# Tuning a nanobody against a pyruvate dehydrogenase component

The surface this nanobody covers is mostly helical, with hydrophobic side chains set among charged ones and short loops alongside. It belongs to a Nostocales protein annotated as the dihydrolipoamide acetyltransferase component of the pyruvate dehydrogenase complex, possibly just one domain of it.

Target sequence: MSRPFKIEIAESEEELKKRLQTANLGNQKEKLIMLWWIKSGQVKEQQEIGKRLAKDTSTVTRWLQKYRTGGLHELLEMKKALLCKTQNS

Starting nanobody: EVQLLESGGGLVQPGGSLRLSCAASGRTLDDASLAWFRQAPGKERELVSEIFVGGVILYADSVKGRFTISRDNSKNTLYLQMNSLKPEDTAVYYCNAVEPGRRGYDNYWGQGTLVTVSS

The two are predicted to dock like this:
């Protein structure tokens, strides 16, 4: 599905760079570089992200949905690795 | 005003090595994120590797362990060392630079250098 998208990236460039320096799980770096490309205006369509990363558009759509609904925590799946013990409070 | 000039492409046998260079002119790109992309015939342009300001590096899965990106700030040059080349690596390779500008980010592309891996 090739269409323009509009998404606002809440994190600053410095925050994205900082997270990239510490990313070490799964495809976290690819997810962060996707946000960088959107924030820096390099891409305007989900399809372009998929092309650049050689990933299915459905995967990119799922990543963007996670980001829209739960920010970096949901996109990077951090609550399973970092926050699961604290969520009961 | 910023120009990126790729060089080092050519014809190489499978299993061979090649080193691409991308020289920047006009000003230094010390604050830039630098990348190599490639586009094979009939395919879309894809990321090969990116190096962020601060030194974080990303490689495409298809090139991990075979390609190495680096930069030399004193020469304002980005490199891509390509080892264990395969026919699937045949593509035009593009240098890309993204840096802060007046109203966001400035995005620069070179014109590309052809790499052909064939016996």
């Amino acid at each position: 599905m090739s269409r323009p998208f509009k998404i606002e990236i809440a994190e600053s460039e410095e925050e994205l760079k900082k997270r990239l320096q510490t990313a070490n799980l799964g495809n976290q770096k690819e997810k962060l570089i996707m946000l960088w490309w959107i924030k820096s205006g390099q891409v305007k369509e989900q399809q372009e992200i998929g092309k650049r990363l050689a990933k299915d558009t459905s995967t990119v759509t799922r990543w963007l949905q996670k980001y829209r609904t739960g920010g970096l925590h949901e996109l990077l799946e951090m609550k399973k690795a970092l926050l699961c013990k604290t969520q009961n409070s | 005003e910023v120009q990126l000039l790729e060089s080092g492409g050519g014809l190489v046998q499978p299993g061979g090595s090649l080193r691409l260079s991308c020289a920047a002119s006009g000003r230094t790109l010390d604050d830039a994120s630098l990348a190599w992309f490639r586009q094979a015939p009939g395919k879309e342009r894809e990321l090969v590797s990116e190096i962020f300001v601060g030194g974080v590096i990303l490689y495409a899965d298809s090139v991990k362990g075979r390609f190495t990106i680096s930069r030399d700030n004193s020469k304002n040059t980005l490199y891509l060392q390509m080892n264990s080349l395969k026919p699937e690596d045949t593509a035009v390779y593009y240098c890309n630079a993204v840096e802060p500008g007046r109203r966001g980010y400035d995005n620069y592309w070179g014109q590309g250098t052809l790499v052909t891996v064939s016996s």

Every structure and every verdict on binding here comes from computation, not experiment. Residues are numbered sequentially along each chain, not by an antibody scheme. All changes are in the nanobody, and each design is compared with the incumbent, the best so far.

## Design 1: F52→M, V53→S, L58→Y

Problem: In CDR2, F52 rests against the target's L20, I33 and W36, V53 grazes its K17, and L58 meets its K29 and I33. What happens with methionine, serine and tyrosine in their places?

Solution: The design ranks far higher and becomes the incumbent. M52 keeps the old partners and adds target K17, S53 hydrogen-bonds to K17 through side chain and backbone, and Y58 adds target L20 and E30. The fit seems closer, but no single change can take the credit.

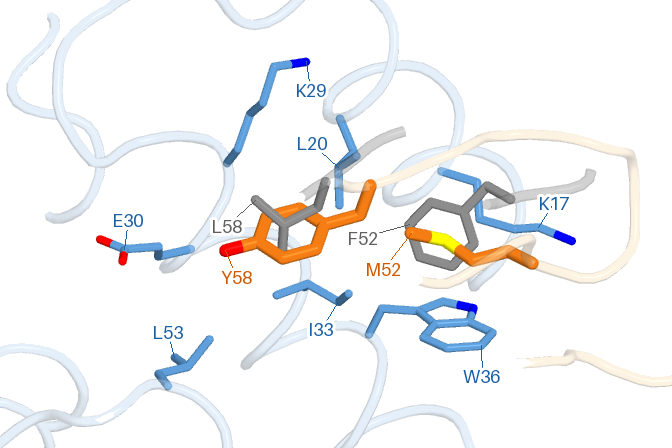
F52→M and L58→Y near target K17, L20, K29, E30, I33 and W36, with old side chains gray, new ones orange and target residues blue. Here and below, any dashes link polar atoms that lie close in one sampled model; the description keeps to bonds found in a majority of the models.

## Design 2: Y105→M

Problem: Y105, in CDR3, hydrogen-bonds to target E13 and the backbone of target S40, and lies along S40, G41 and Q42. Can methionine do this job?

Solution: Predicted affinity is much lower. M105 only brushes S40 and G41, probably because it has neither a broad ring nor a hydroxyl.

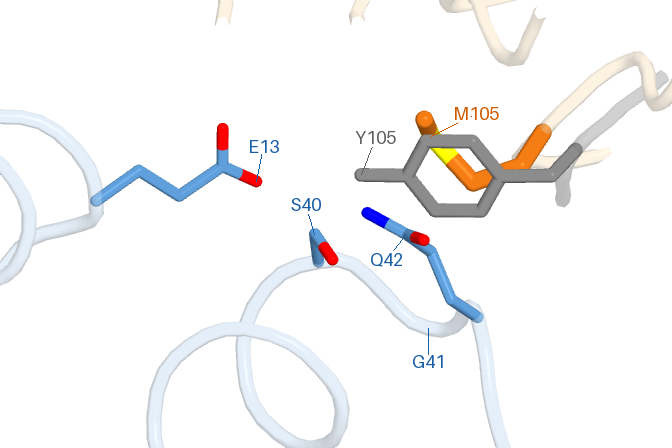
Y105→M beside target E13, S40, G41 and Q42.

## Design 3: S53→A

Problem: S53 makes two hydrogen bonds to target K17. What does removing its hydroxyl do?

Solution: The design is far inferior by the score. Only the backbone bond survives, which suggests that the side-chain bond to the lysine matters.

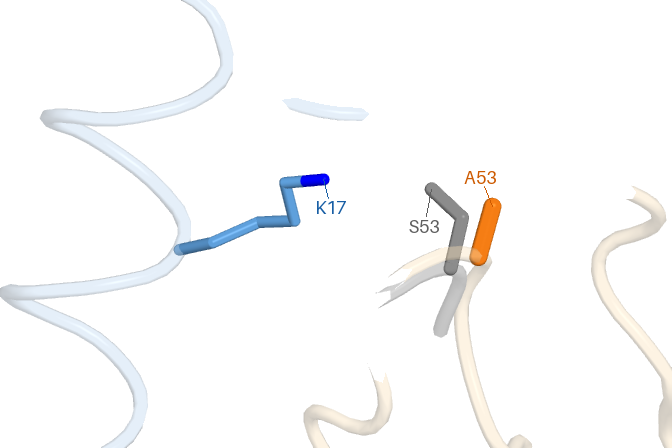
S53→A beside target K17.

## Design 4: Y105→D

Problem: Y105 bridges target E13 and the S40–Q42 stretch. How does a short acid fare there?

Solution: It ranks far worse, and the complex cannot be modelled reliably. Aspartate likely lacks the reach, and its charge may repel E13.

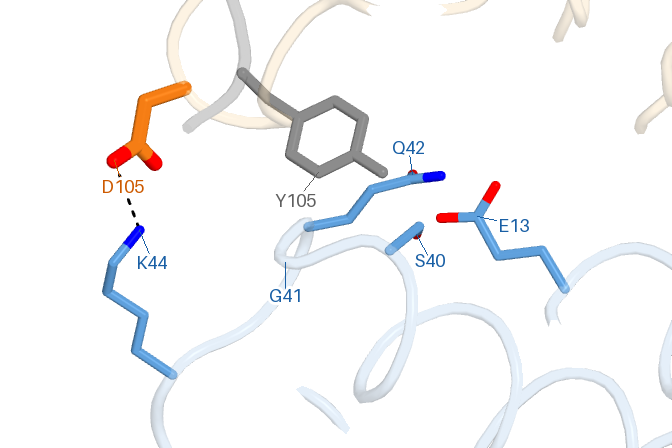
Y105→D with target E13, S40, G41, Q42 and K44.

## Design 5: S33→V

Problem: S33, in CDR1, just grazes target W36. How does a hydrophobic valine suit this spot?

Solution: The change is predicted to diminish binding sharply, and the nanobody's placement becomes uncertain. So faint an original contact does not explain the loss.

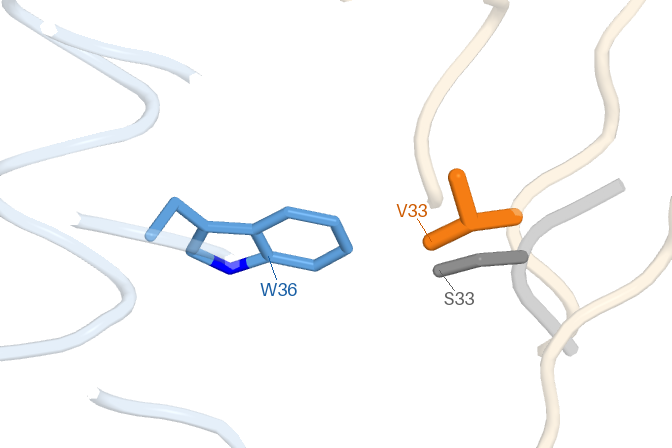
S33→V near target W36.

## Design 6: Y105→F

Problem: Y105 offers its ring to the target's S40–Q42 stretch and hydrogen-bonds to E13 and S40. Is the ring alone enough?

Solution: This design ranks much lower. F105 still touches S40 and Q42, but both hydrogen bonds vanish, as does one between nanobody E50 and target W37. The hydroxyl appears to be an important anchor.

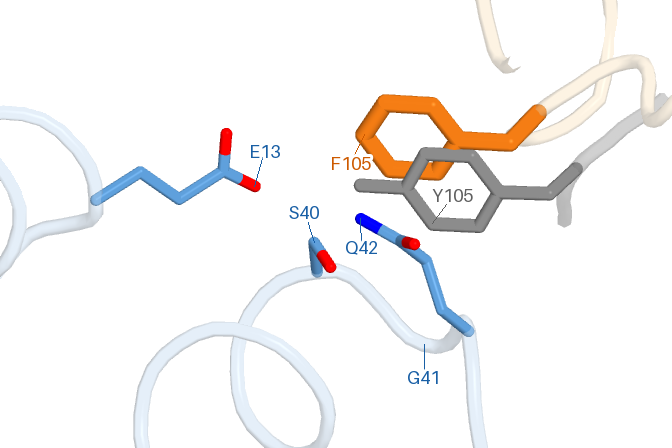
Y105→F beside target E13, S40, G41 and Q42.

## Design 7: M52→I

Problem: M52 nestles among target K17, L20, I33 and W36. What does a branched hydrophobic residue do here?

Solution: It ranks worse. I52 keeps only L20 and I33, and the nanobody loses its E50 bond to W37 and its S53 backbone bond to K17. Methionine's longer, flexible chain probably fills the site better.

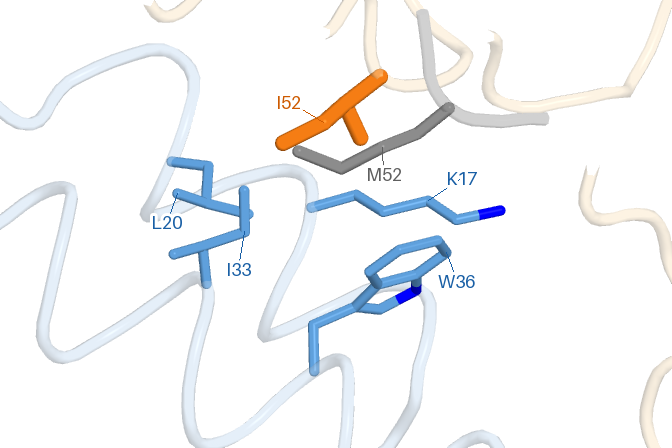
M52→I among target K17, L20, I33 and W36.

## Design 8: M52→D

Problem: M52 touches the target's hydrophobic L20, I33 and W36, and also its positive K17. Does a negative charge belong here?

Solution: Predicted affinity is far lower, with no trustworthy model of the complex. Burying a carboxylate likely costs more than the lysine could repay.

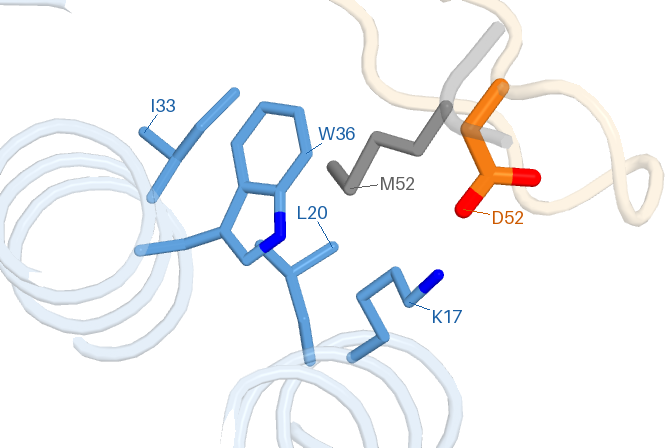
M52→D, laid onto the incumbent's pose, with target K17, L20, I33 and W36.

## Design 9: V98→L

Problem: V98, in CDR3, leans on target Q42. What follows from the longer leucine?

Solution: The design is much inferior by the score, and its binding geometry is unresolved. Space here may be tight.

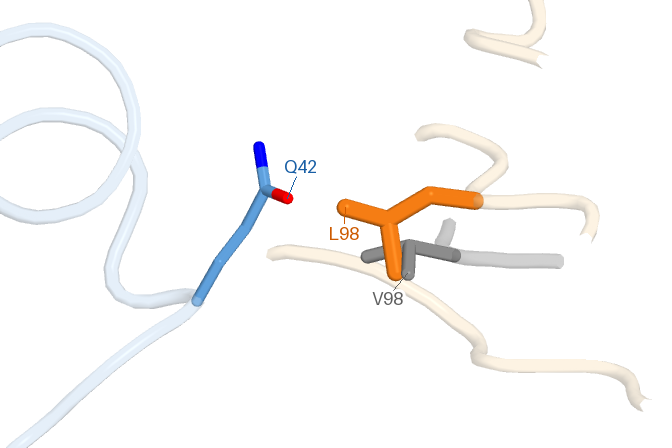
V98→L beside target Q42.

## Design 10: V56→G

Problem: V56, in CDR2, sits against target K17 and Q21. What if its side chain goes?

Solution: The design ranks far lower and yields no dependable complex. Glycine presumably gives up those contacts and may loosen the loop.

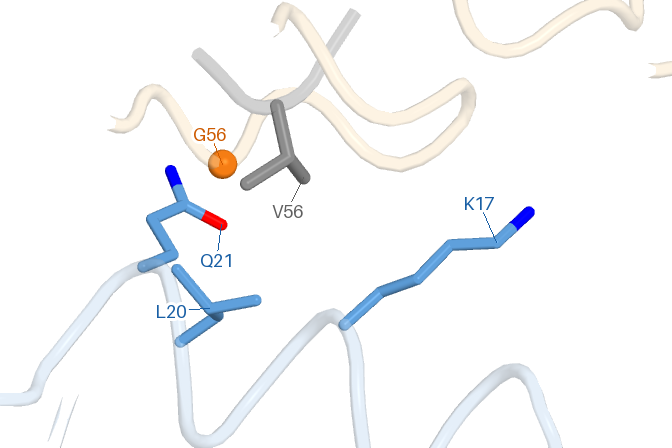
V56→G near target K17, L20 and Q21.

## Design 11: V98→I

Problem: V98 contacts target Q42. Isoleucine keeps its branching and adds one carbon. How does that compare?

Solution: It ranks much worse. I98 still meets Q42, but nanobody E50 and Y105 lose their bonds to target W37 and S40. As with leucine, extra bulk may nudge the interface out of alignment.

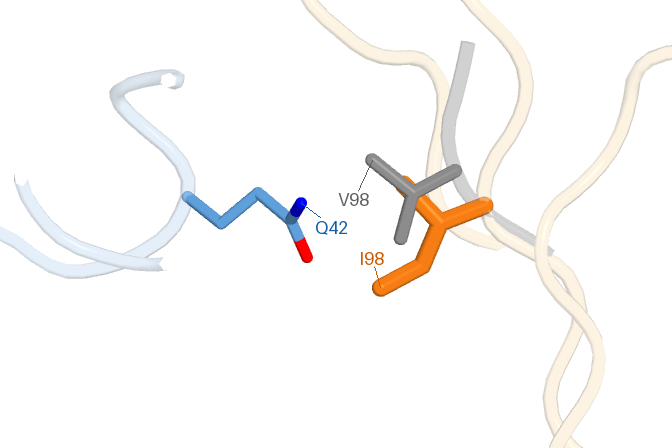
V98→I beside target Q42.

## Design 12: G54→L

Problem: G54, in CDR2, scarcely reaches target K17. What does adding a leucine side chain do?

Solution: It is predicted to diminish binding greatly. L54 presses against K17 and nanobody Y58 gains a hydrogen bond to target E30, but nanobody E50, S53 and Y105 each lose one. The loop may need glycine's small size or backbone freedom.

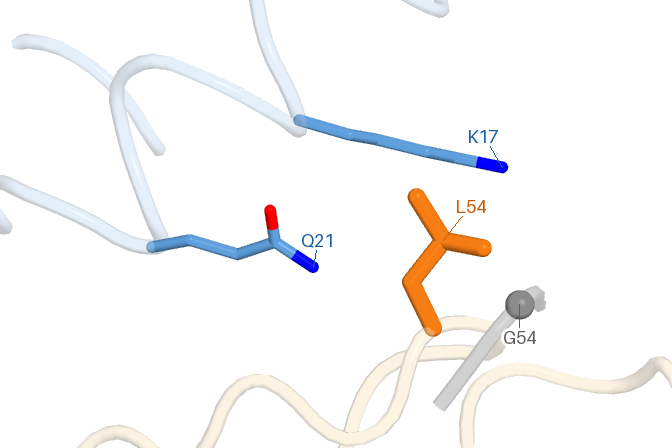
G54→L near target K17 and Q21.

## Design 13: S53→D, V56→A, Y105→M

Problem: S53 bonds to target K17, V56 touches K17 and Q21, and Y105 engages E13 and S40–Q42. How do these three changes fare together?

Solution: Predicted affinity is much lower. D53 forms a salt bridge with K17, A56 meets target L20 and Q21, and M105 retains only S40. Y105→M was costly alone, so the salt bridge's worth stays unknown.

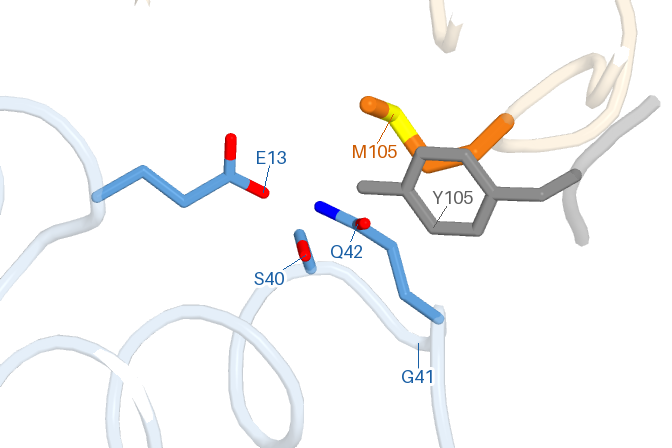
Y105→M with target E13, S40, G41 and Q42.

## Design 14: E50→R, I57→D, Y105→M

Problem: E50 hydrogen-bonds to target W37, I57 skims L20, and Y105 holds E13 and S40–Q42. What do two charge changes do alongside methionine?

Solution: The design ranks far worse, without a credible bound arrangement. Arginine cannot accept a hydrogen bond from tryptophan as glutamate can, though Y105→M alone might account for the drop.

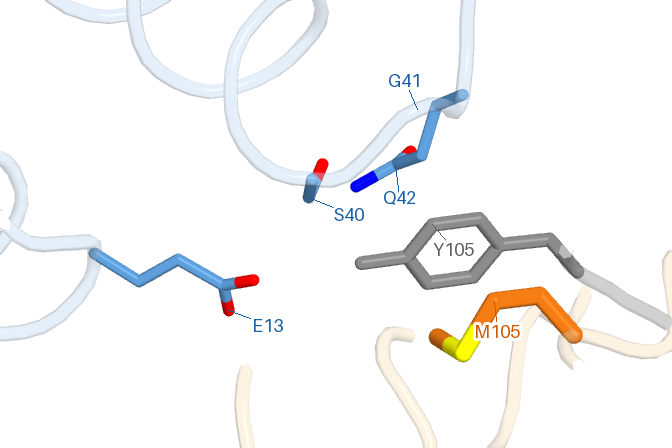
Y105→M, laid onto the incumbent's pose, with target E13, S40, G41 and Q42.

## Design 15: G55→D

Problem: G55, in CDR2, has no lasting contact with the target. Does an aspartate here matter?

Solution: The design is superior by the score and becomes the incumbent. D55 also stays clear of the target, while nanobody framework residue L47 gains contact with target R52. Any benefit is probably indirect, perhaps through loop shape or overall charge.

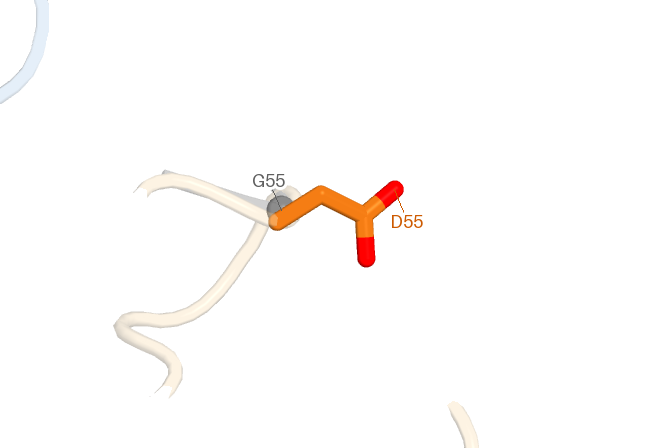
G55→D, with no target residue close enough to draw.

## Design 16: T28→L

Problem: T28, in CDR1, makes no consistent contact with the target. What does leucine do there?

Solution: It is predicted to boost binding and is carried into the new incumbent. L28 remains off the interface, but nanobody M52 gains a backbone hydrogen bond to target K17. The contacts do not reveal how the two are linked.

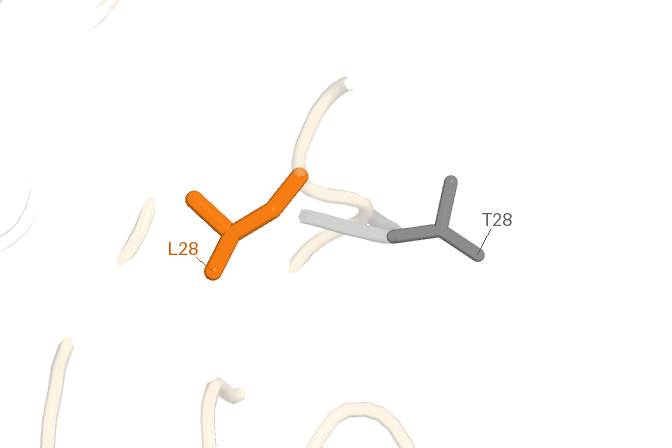
T28→L, with no target residue near enough to show.

## Design 17: G54→A, Y58→L, Y105→T

Problem: In this incumbent, G54 has no regular target contact, Y58 covers target K29, E30 and I33, and Y105 bonds to the S40 backbone while touching S40 and Q42. What happens when all three change?

Solution: The design ranks much lower, and no reliable complex emerges. Losing both rings plausibly strips away contact surface, but the three effects cannot be separated.

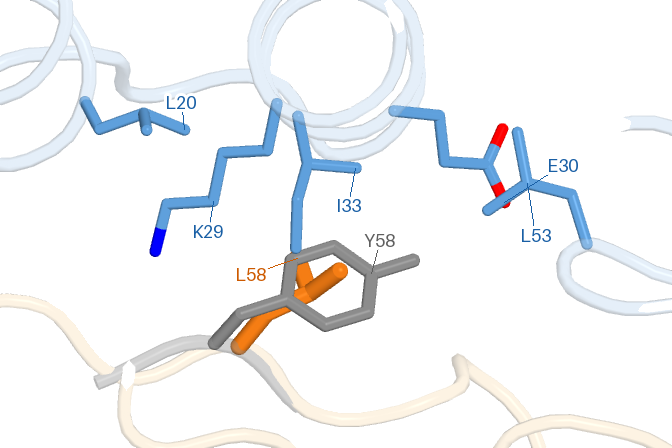
Y58→L with target L20, K29, E30, I33 and L53.

## Design 18: S33→K, Y58→I, Y105→R

Problem: S33 lightly touches target W36 and Q42, Y58 lies over K29, E30 and I33, and Y105 holds S40 and Q42. How do two positive residues and an isoleucine compare?

Solution: The result is far inferior by the score, with its placement in doubt. Positions 33 and 105 both resisted earlier single changes, so Y58→I cannot be judged separately.

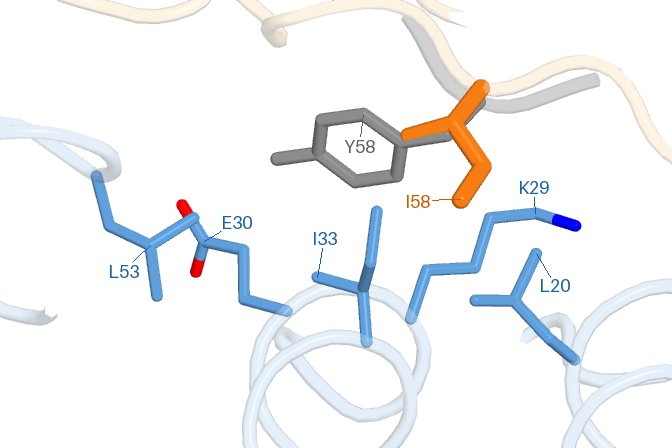
Y58→I, laid onto the incumbent's pose, with target L20, K29, E30, I33 and L53.

## What this target wants

Design 16 is the best overall. It carries T28→L, F52→M, V53→S, G55→D and L58→Y, and ranks far better than the start, with a confidently predicted interface.

Final nanobody: EVQLLESGGGLVQPGGSLRLSCAASGRLLDDASLAWFRQAPGKERELVSEIMSGDVIYYADSVKGRFTISRDNSKNTLYLQMNSLKPEDTAVYYCNAVEPGRRGYDNYWGQGTLVTVSS

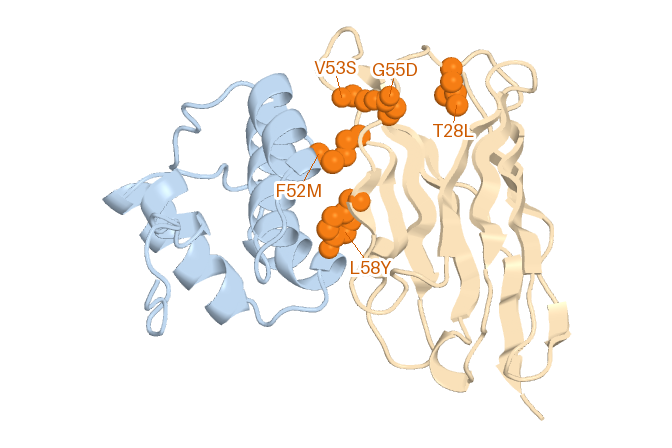
The whole final complex, with the target pale blue, the nanobody pale orange and side chains that differ from the start as orange spheres.

In CDR2, the predictions favor a long, flexible hydrophobic residue at 52 to fill the patch formed by target K17, L20, I33 and W36. They prefer serine to alanine at 53, although its bonds to K17 are not evident in the final model. They also favor glycine at 54 and valine at 56, against target K17 and Q21. Y58 covers target K29, E30 and I33, and E50 bonds to target W37, but neither was tested alone.

In CDR3, they favor a compact valine at 98 beside target Q42, and tyrosine at 105, with its ring on the target and a hydrogen bond to the S40 backbone. The untested framework residues F37, E44 and L47 complete the interface against target W37, K51 and R52. Away from it, D55 and L28 improve predicted binding for unclear reasons.

The predictions argue against charge or branching at 52, extra bulk at 54 or 98, valine at 33, glycine at 56, and every replacement tried for Y105.